Researcher: The surface our binder covers is a helix, with neighbouring strands and loops, on adenosylcobinamide kinase from Pyramidobacter.

The target sequence is: MNSEWRSPSGVQVRMVTGGWRSGASAFALKLAQDWERKTIVSAQTSTEEDMLEHIALYQKGLDDGCETIVEGVHLDQALDKVRGGVCIVDDLGAWVSNLTSGSFRFTGETCPEIEAFVRKLRRPPCEVIVVTRELGMGLPSDRIAERRYRDVVGRLNQRIAALAASVYLCVSGLPLKLK

The starting minibinder, 70 residues long, is: SNKTYEELEREAREVLAAAAREAGKGDDARLRAARRVADVLEEAIDAKGTKGQLRFALAFLRPLYDRLTQ

Predicted structure:
């Protein structure tokens, strides 16, 4: 039985998830090597320390075919700037952190920015690899802000996994295909 | 972007030079950050990296440099 799902536009969404230092971003970059044209949409926009760490992660793996878009809020709009090939969205943990720490209007575990991105992924303009974080395997936090952040990421992960053609879990640098 | 590797390298060296000048002015947290930016760019240039590597580095380092020079 063919379990691979394809969007109506013929391109696919792939999801790579994992914990901290799981190798998820590195595996996403490896998957992206199947395409000549690559774009990284980076949601990391916080401190200079975080930016330098992000640079170090990708510095030795990128080739001449890679473009970069830094976008911490409107991921749907960033996808519209991609001119073909594959796009790595890295990562939803940083993205939701941007949304939950700002003045964004949440209704429950979602907001307009999240709805726009999920809507875009139903009909993506290019091949998409979404990198996200697996946060729900630990004990619940007593802090409301940390619980909200974890719940938003977890719910978003479920929604994206449902529409993705494939889903990988990275543990200790090793990918496991879940879907 | 249709920039060549040489154009990106020139941009990177401009940011490197500016960050090194800022880093030389003292030792507060802002100036330490400028010193780290200069180190990362210098290493990327010296390693003869790809256009993608330089473009990625510049996408993060140009905004940081702009903040340092306000």

How are its variants judged?

Modeller: Every structure and outcome here comes from computation, and none from measurement. Each step makes one or two swaps in the running best binder and is compared with it.

Researcher: The first step puts phenylalanine in place of Leu61, which rests against target Ile55 from the binder's third helix. What happens?

Modeller: The variant is predicted to bind worse, so leucine stays. No reliable bound arrangement emerges, so it is only a guess that the ring crowds the target helix.

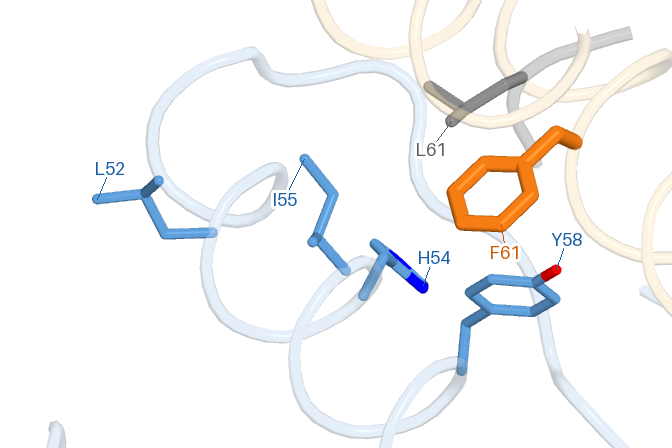
Phenylalanine in place of Leu61, with the old side chain gray, the new one orange, and target residues including Ile55 and Tyr58 blue. The close-ups each come from a single predicted structure, whose polar contacts are dashed; some don't hold up in repeat predictions, and the text doesn't count them.

Researcher: What about glycine in place of Ala33, with histidine in place of Pro63? Ala33, in helix 2, touches target Glu48, while Pro63, in helix 3, has no steady partner.

Modeller: Together they are predicted to boost binding greatly, and both carry forward. His63 lies against target Thr45 and Val70, while Gly33 hardly reaches target Glu48. Replacing proline may both relieve the helix and add contact, but neither swap can be credited alone.

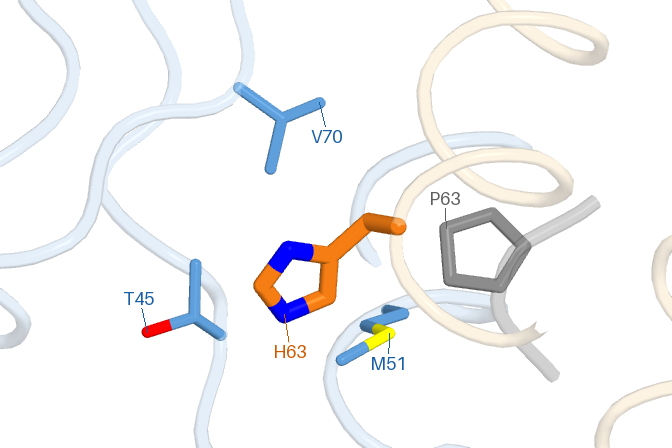
Histidine in place of Pro63, with target Thr45, Met51 and Val70.

Researcher: Next is tryptophan in place of Val37, with histidine in place of Thr50. Val37, in helix 2, meets target Leu52 and Ile55. Thr50, in a loop, hydrogen-bonds to the target's Leu62 backbone and touches its Asp63.

Modeller: This pair is predicted to destabilize the complex severely and is dropped. The binder finds no convincing placement. Tryptophan's bulk or the loss of threonine's hydrogen bond could be responsible.

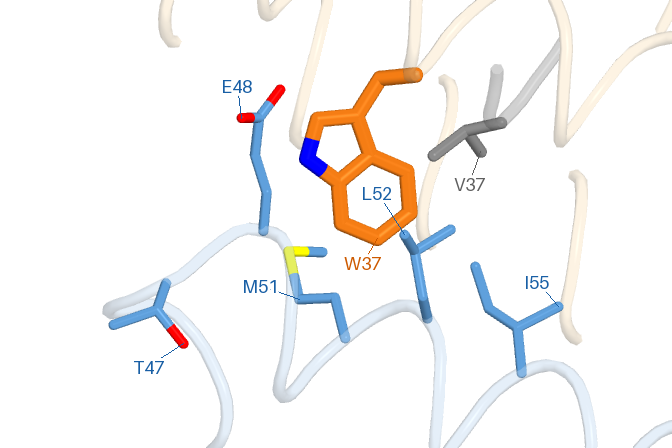
Tryptophan in place of Val37, with target Glu48, Met51, Leu52 and Ile55.

Researcher: And serine in place of Gly52? That glycine, early in helix 3, makes a backbone-to-backbone hydrogen bond with target Asp63.

Modeller: The design is predicted to bind more weakly, so glycine remains. Serine hydrogen-bonds to the backbone of target Asp63, Asp64 and Cys66, but binder Lys51 and Gln53 each lose some contact. Making room for a side chain may disturb the neighbours.

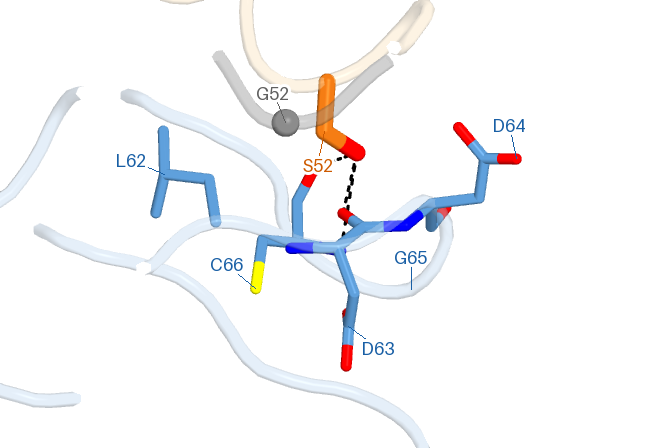
Serine in place of Gly52, with target Asp63, Asp64 and Cys66.

Researcher: How does isoleucine in place of Gly52 fare, against that same target Asp63 backbone?

Modeller: It is predicted to bind far worse and is set aside. There is no dependable complex to inspect, but a branched side chain probably cannot fit where the backbones approach so closely.

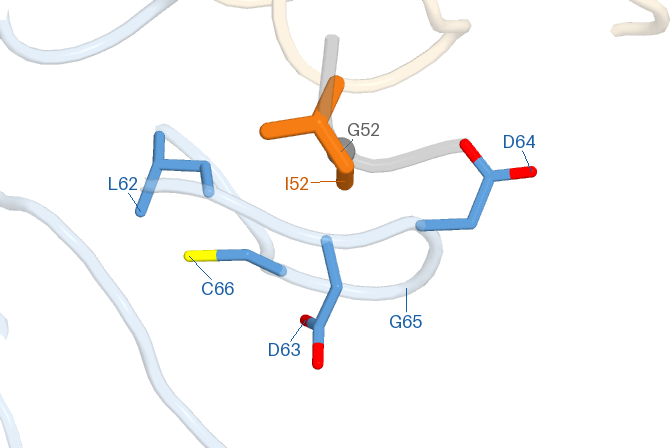
Isoleucine in place of Gly52, with target Leu62 through Cys66.

Researcher: Consider leucine in place of Phe56. This helix 3 ring sits among target Ile40, Ile55, Tyr58, Leu62 and Thr68.

Modeller: That swap is predicted to be neutral, and the running best keeps phenylalanine. Leucine loses target Ile40, retains the other partners and adds target Gln59. A sizeable nonpolar side chain seems sufficient for this largely hydrophobic patch.

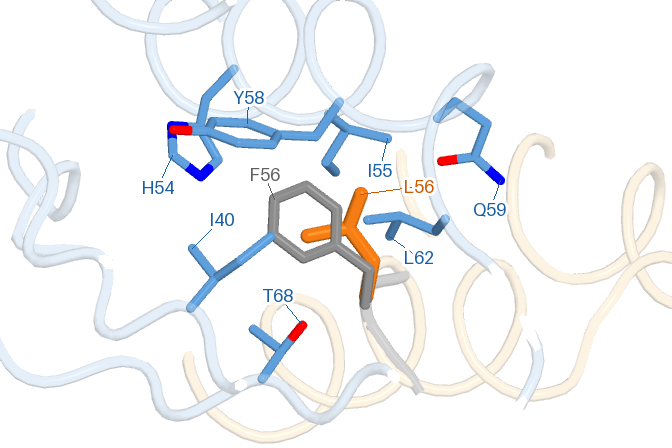
Leucine in place of Phe56, with target Ile40, Ile55, Tyr58, Leu62 and Thr68.

Researcher: What of valine in place of Arg30, which only grazes target Glu48 from helix 2?

Modeller: The variant is predicted to bind about as well, and arginine stays. Valine also scarcely reaches that glutamate, suggesting that the position is peripheral.

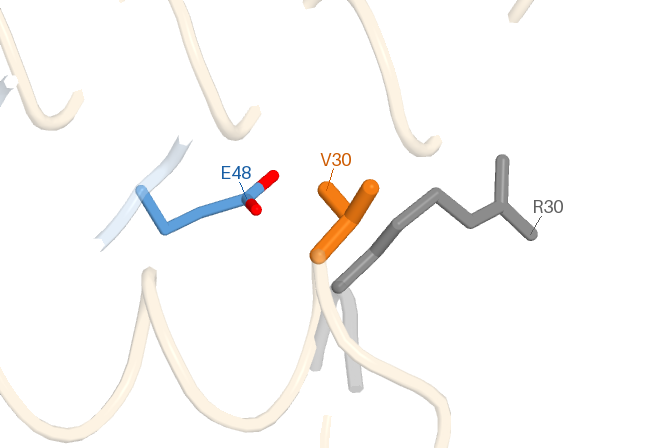
Valine in place of Arg30, with target Glu48.

Researcher: Now take alanine in place of Arg55 and serine in place of Phe60, both in helix 3. Arg55 hydrogen-bonds to the target backbone at Asp64 and Cys66 and forms a salt bridge with its Glu67. Phe60 covers target Ser42, Met51, Ile55 and Val70.

Modeller: The combination is predicted to be strongly deleterious, so neither is kept. Both short side chains make only faint contact. Polar anchoring and hydrophobic burial disappear together, and either loss could account for much of the effect.

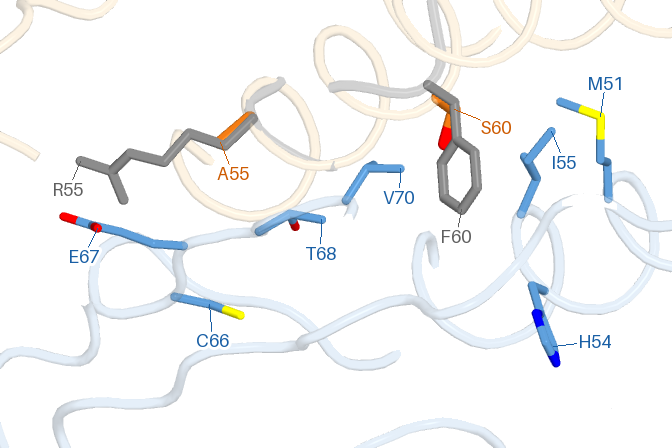
Alanine in place of Arg55 and serine in place of Phe60, with target Met51, Ile55, Glu67 and Val70.

Researcher: What follows from histidine in place of Arg67? Late in helix 3, the arginine hydrogen-bonds to the backbone of target Thr45 and Ser46 and pairs with target Glu48.

Modeller: This design is predicted to bind more tightly and becomes the running best. His67 has no stable target contact, so its own interactions don't explain that. Binder Arg36 switches its salt bridge from target Glu49 to Glu48, and binder Val40 and Leu41 reach target Leu52 and Ile55, respectively. Helix 2 may settle more favorably, although it gives up other contacts.

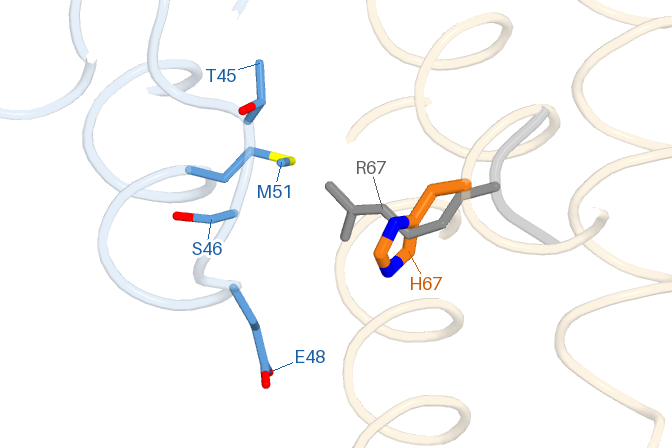
Histidine in place of Arg67, with target Thr45, Ser46 and Glu48.

Researcher: And arginine in place of Lys51? At the start of helix 3, the lysine leans on target Asp64 and hydrogen-bonds to it through its own backbone.

Modeller: The swap is predicted to leave binding essentially unchanged, so lysine remains. Arginine makes the same contacts, as might be expected when the charge is conserved and the hydrogen bond comes from the backbone.

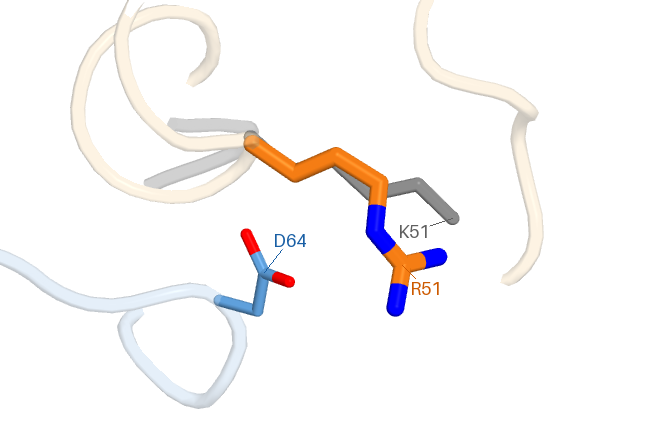
Arginine in place of Lys51, with target Asp64.

Researcher: Then comes serine in place of Gly33, with methionine in place of Phe60. Gly33 just brushes target Glu48, and Phe60 now contacts target Ser42, Met51, His54 and Val70.

Modeller: The pair is predicted to diminish binding and is not retained. Ser33 gains a hydrogen bond to target Glu48, while Met60 touches only target Gln44 and His54. A flexible chain may fill the ring's space poorly, though the two swaps' effects cannot be separated.

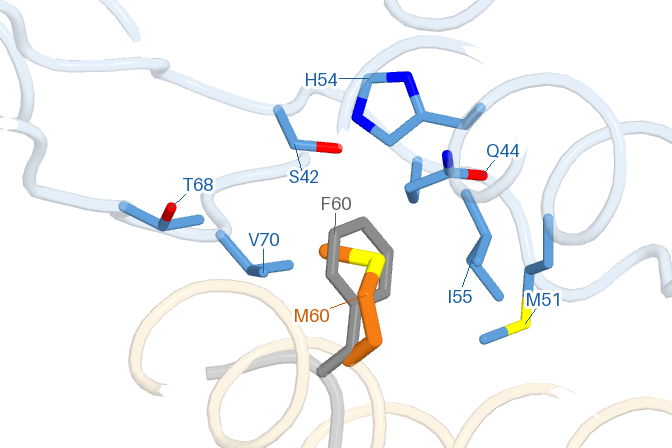
Methionine in place of Phe60, with target Ser42, Gln44, Met51, His54 and Val70.

Researcher: What about tyrosine in place of Phe60, amid those same target residues, Ser42, Met51, His54 and Val70?

Modeller: Tyrosine is predicted to stabilize the complex, and it joins the running best. It keeps all those partners, adds target Gln44 and hydrogen-bonds to that residue's backbone. The likely advantage is a hydroxyl that finds a polar partner while the ring stays seated.

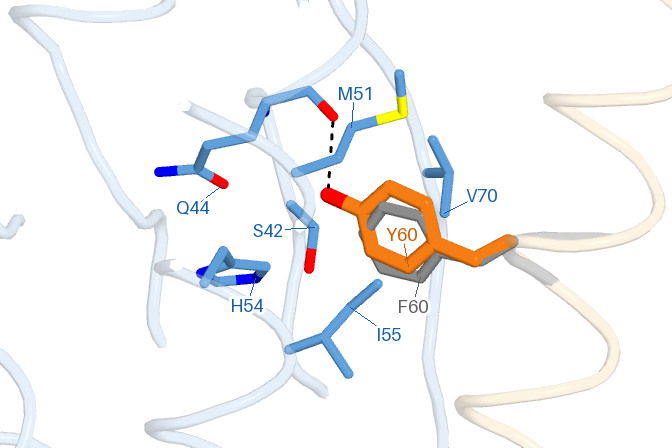
Tyrosine in place of Phe60, with target Ser42, Gln44, Met51, His54 and Val70.

Researcher: And tyrosine in place of Gly52, the glycine bonded to the backbone of target Asp63?

Modeller: That is predicted to be highly deleterious, so glycine stays. No trustworthy binding geometry results. Taken with serine and isoleucine, it suggests that the target loop leaves little room for a side chain.

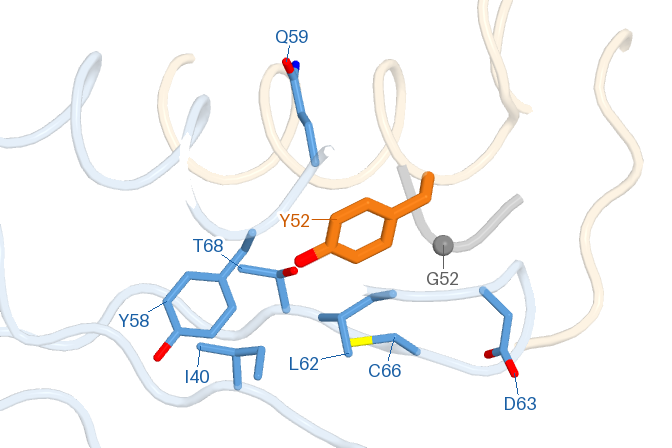
Tyrosine in place of Gly52, with target Tyr58, Leu62, Asp63 and Cys66.

Researcher: Back in helix 2, how does asparagine in place of Arg36 do? The arginine has a salt bridge to target Glu48.

Modeller: It is predicted to be neutral and is not carried forward. Asparagine hydrogen-bonds to the same glutamate, so the charge pair appears dispensable.

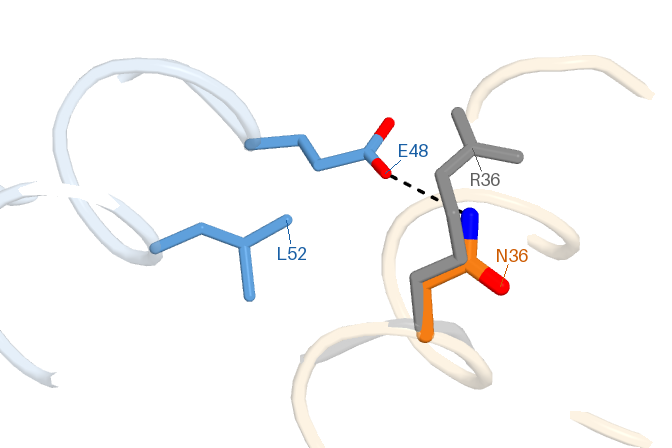
Asparagine in place of Arg36, with target Glu48 and Leu52.

Researcher: And lysine in place of Arg36, again starting from that bridge to target Glu48?

Modeller: This variant is predicted to bind about as tightly, leaving the running best unchanged. Lysine makes no bridge and merely skims target Leu52. Perhaps water competes for the glutamate, making a bond to it worth little.

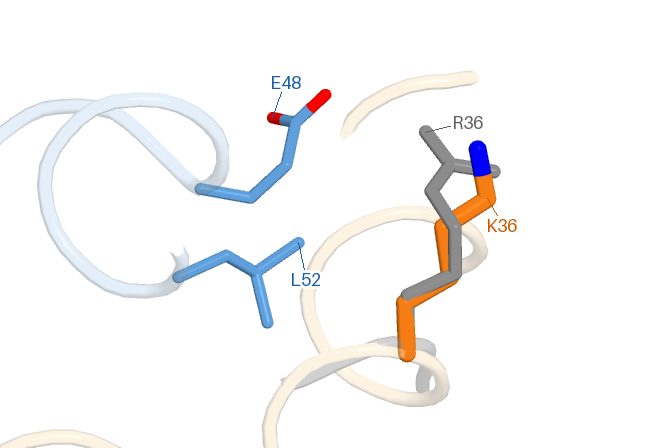
Lysine in place of Arg36, with target Glu48 and Leu52.

Researcher: What does histidine in place of Ala59 do? From helix 3, the alanine sits against Thr68 on a target strand.

Modeller: It is predicted to diminish binding sharply, so alanine is kept. Histidine still touches that threonine, but binder Tyr60 loses target Ser42 and Val70 and meets target Ile55. The extra bulk plausibly pushes the neighbouring ring away from the strands.

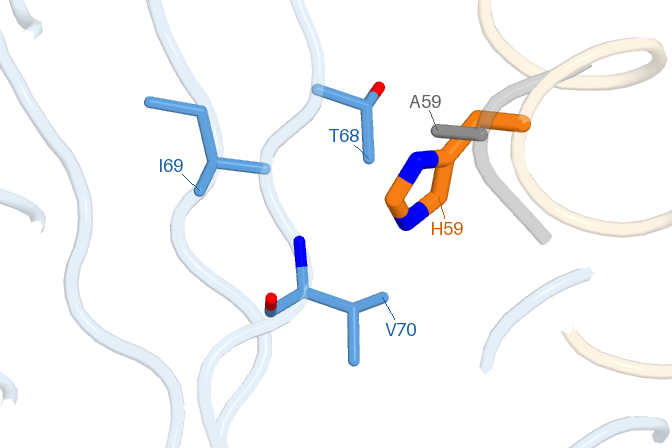
Histidine in place of Ala59, with target Thr68, Ile69 and Val70.

Researcher: How about threonine in place of Phe56? The ring currently nestles among target His54, Ile55, Tyr58, Leu62 and Thr68.

Modeller: The design is predicted to bind much more weakly, and phenylalanine stays. Threonine keeps only target Leu62 and Thr68, hydrogen-bonding to the latter, and binder Arg55 loses its salt bridge. Unlike leucine, threonine is probably too short and polar to fill this patch.

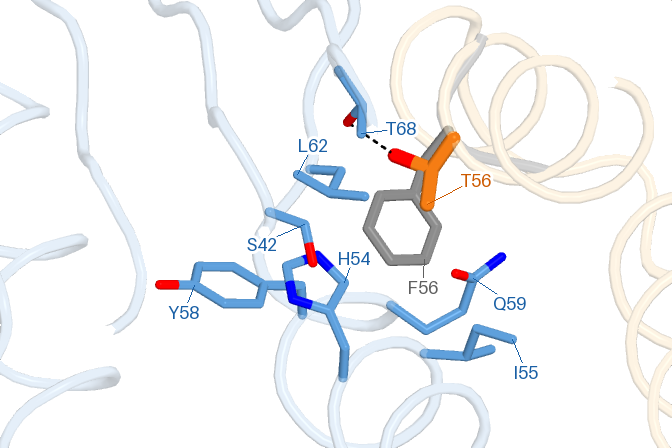
Threonine in place of Phe56, with target His54, Ile55, Tyr58, Leu62 and Thr68.

Researcher: Which variant ranks highest overall?

Modeller: The one with glycine in place of Ala33, tyrosine in place of Phe60, and histidine in place of both Pro63 and Arg67. It is predicted to bind far better than the start, with a confidently modelled interface.

Its sequence is: SNKTYEELEREAREVLAAAAREAGKGDDARLRGARRVADVLEEAIDAKGTKGQLRFALAYLRHLYDHLTQ

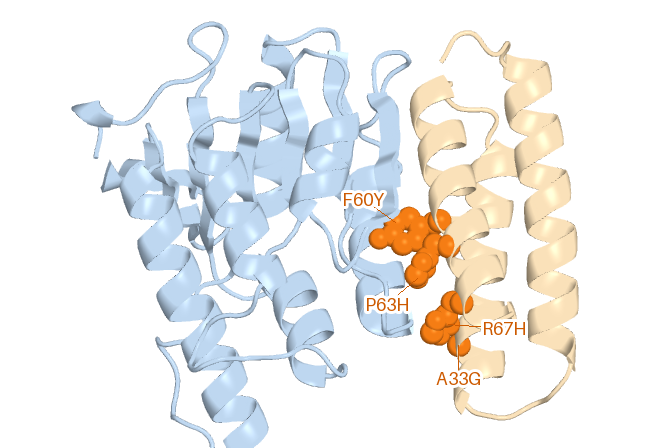
The whole final complex, with the target pale blue, the binder pale orange, and side chains that differ from the start as orange spheres.

Researcher: So what does this target want from a binder?

Modeller: The predictions favor an interface carried mainly by binder helix 3. Position 56 needs a substantial hydrophobic side chain, phenylalanine or leucine. Position 60 does best with an aromatic ring, especially tyrosine, which also bonds to the target backbone. Glycine at 52 and alanine at 59 appear to let the helix lie close.

Around that core, binder Thr50, Lys51, Gln53 and Arg55 hydrogen-bond to the target stretch from Gln59 to Cys66, while binder Val37, Val40 and Leu41 supply nonpolar contact with the target helix. Histidine is favored over arginine at binder position 67, and binder His63 is supported only jointly with Gly33. Binder positions 30, 36 and 51 tolerate the swaps tried.

The predictions argue against added bulk at binder positions 52, 59 and 61, and possibly 37, and against trading hydrophobic coverage for a small polar side chain. An extra hydrogen bond seems to help only when the surrounding fit is preserved.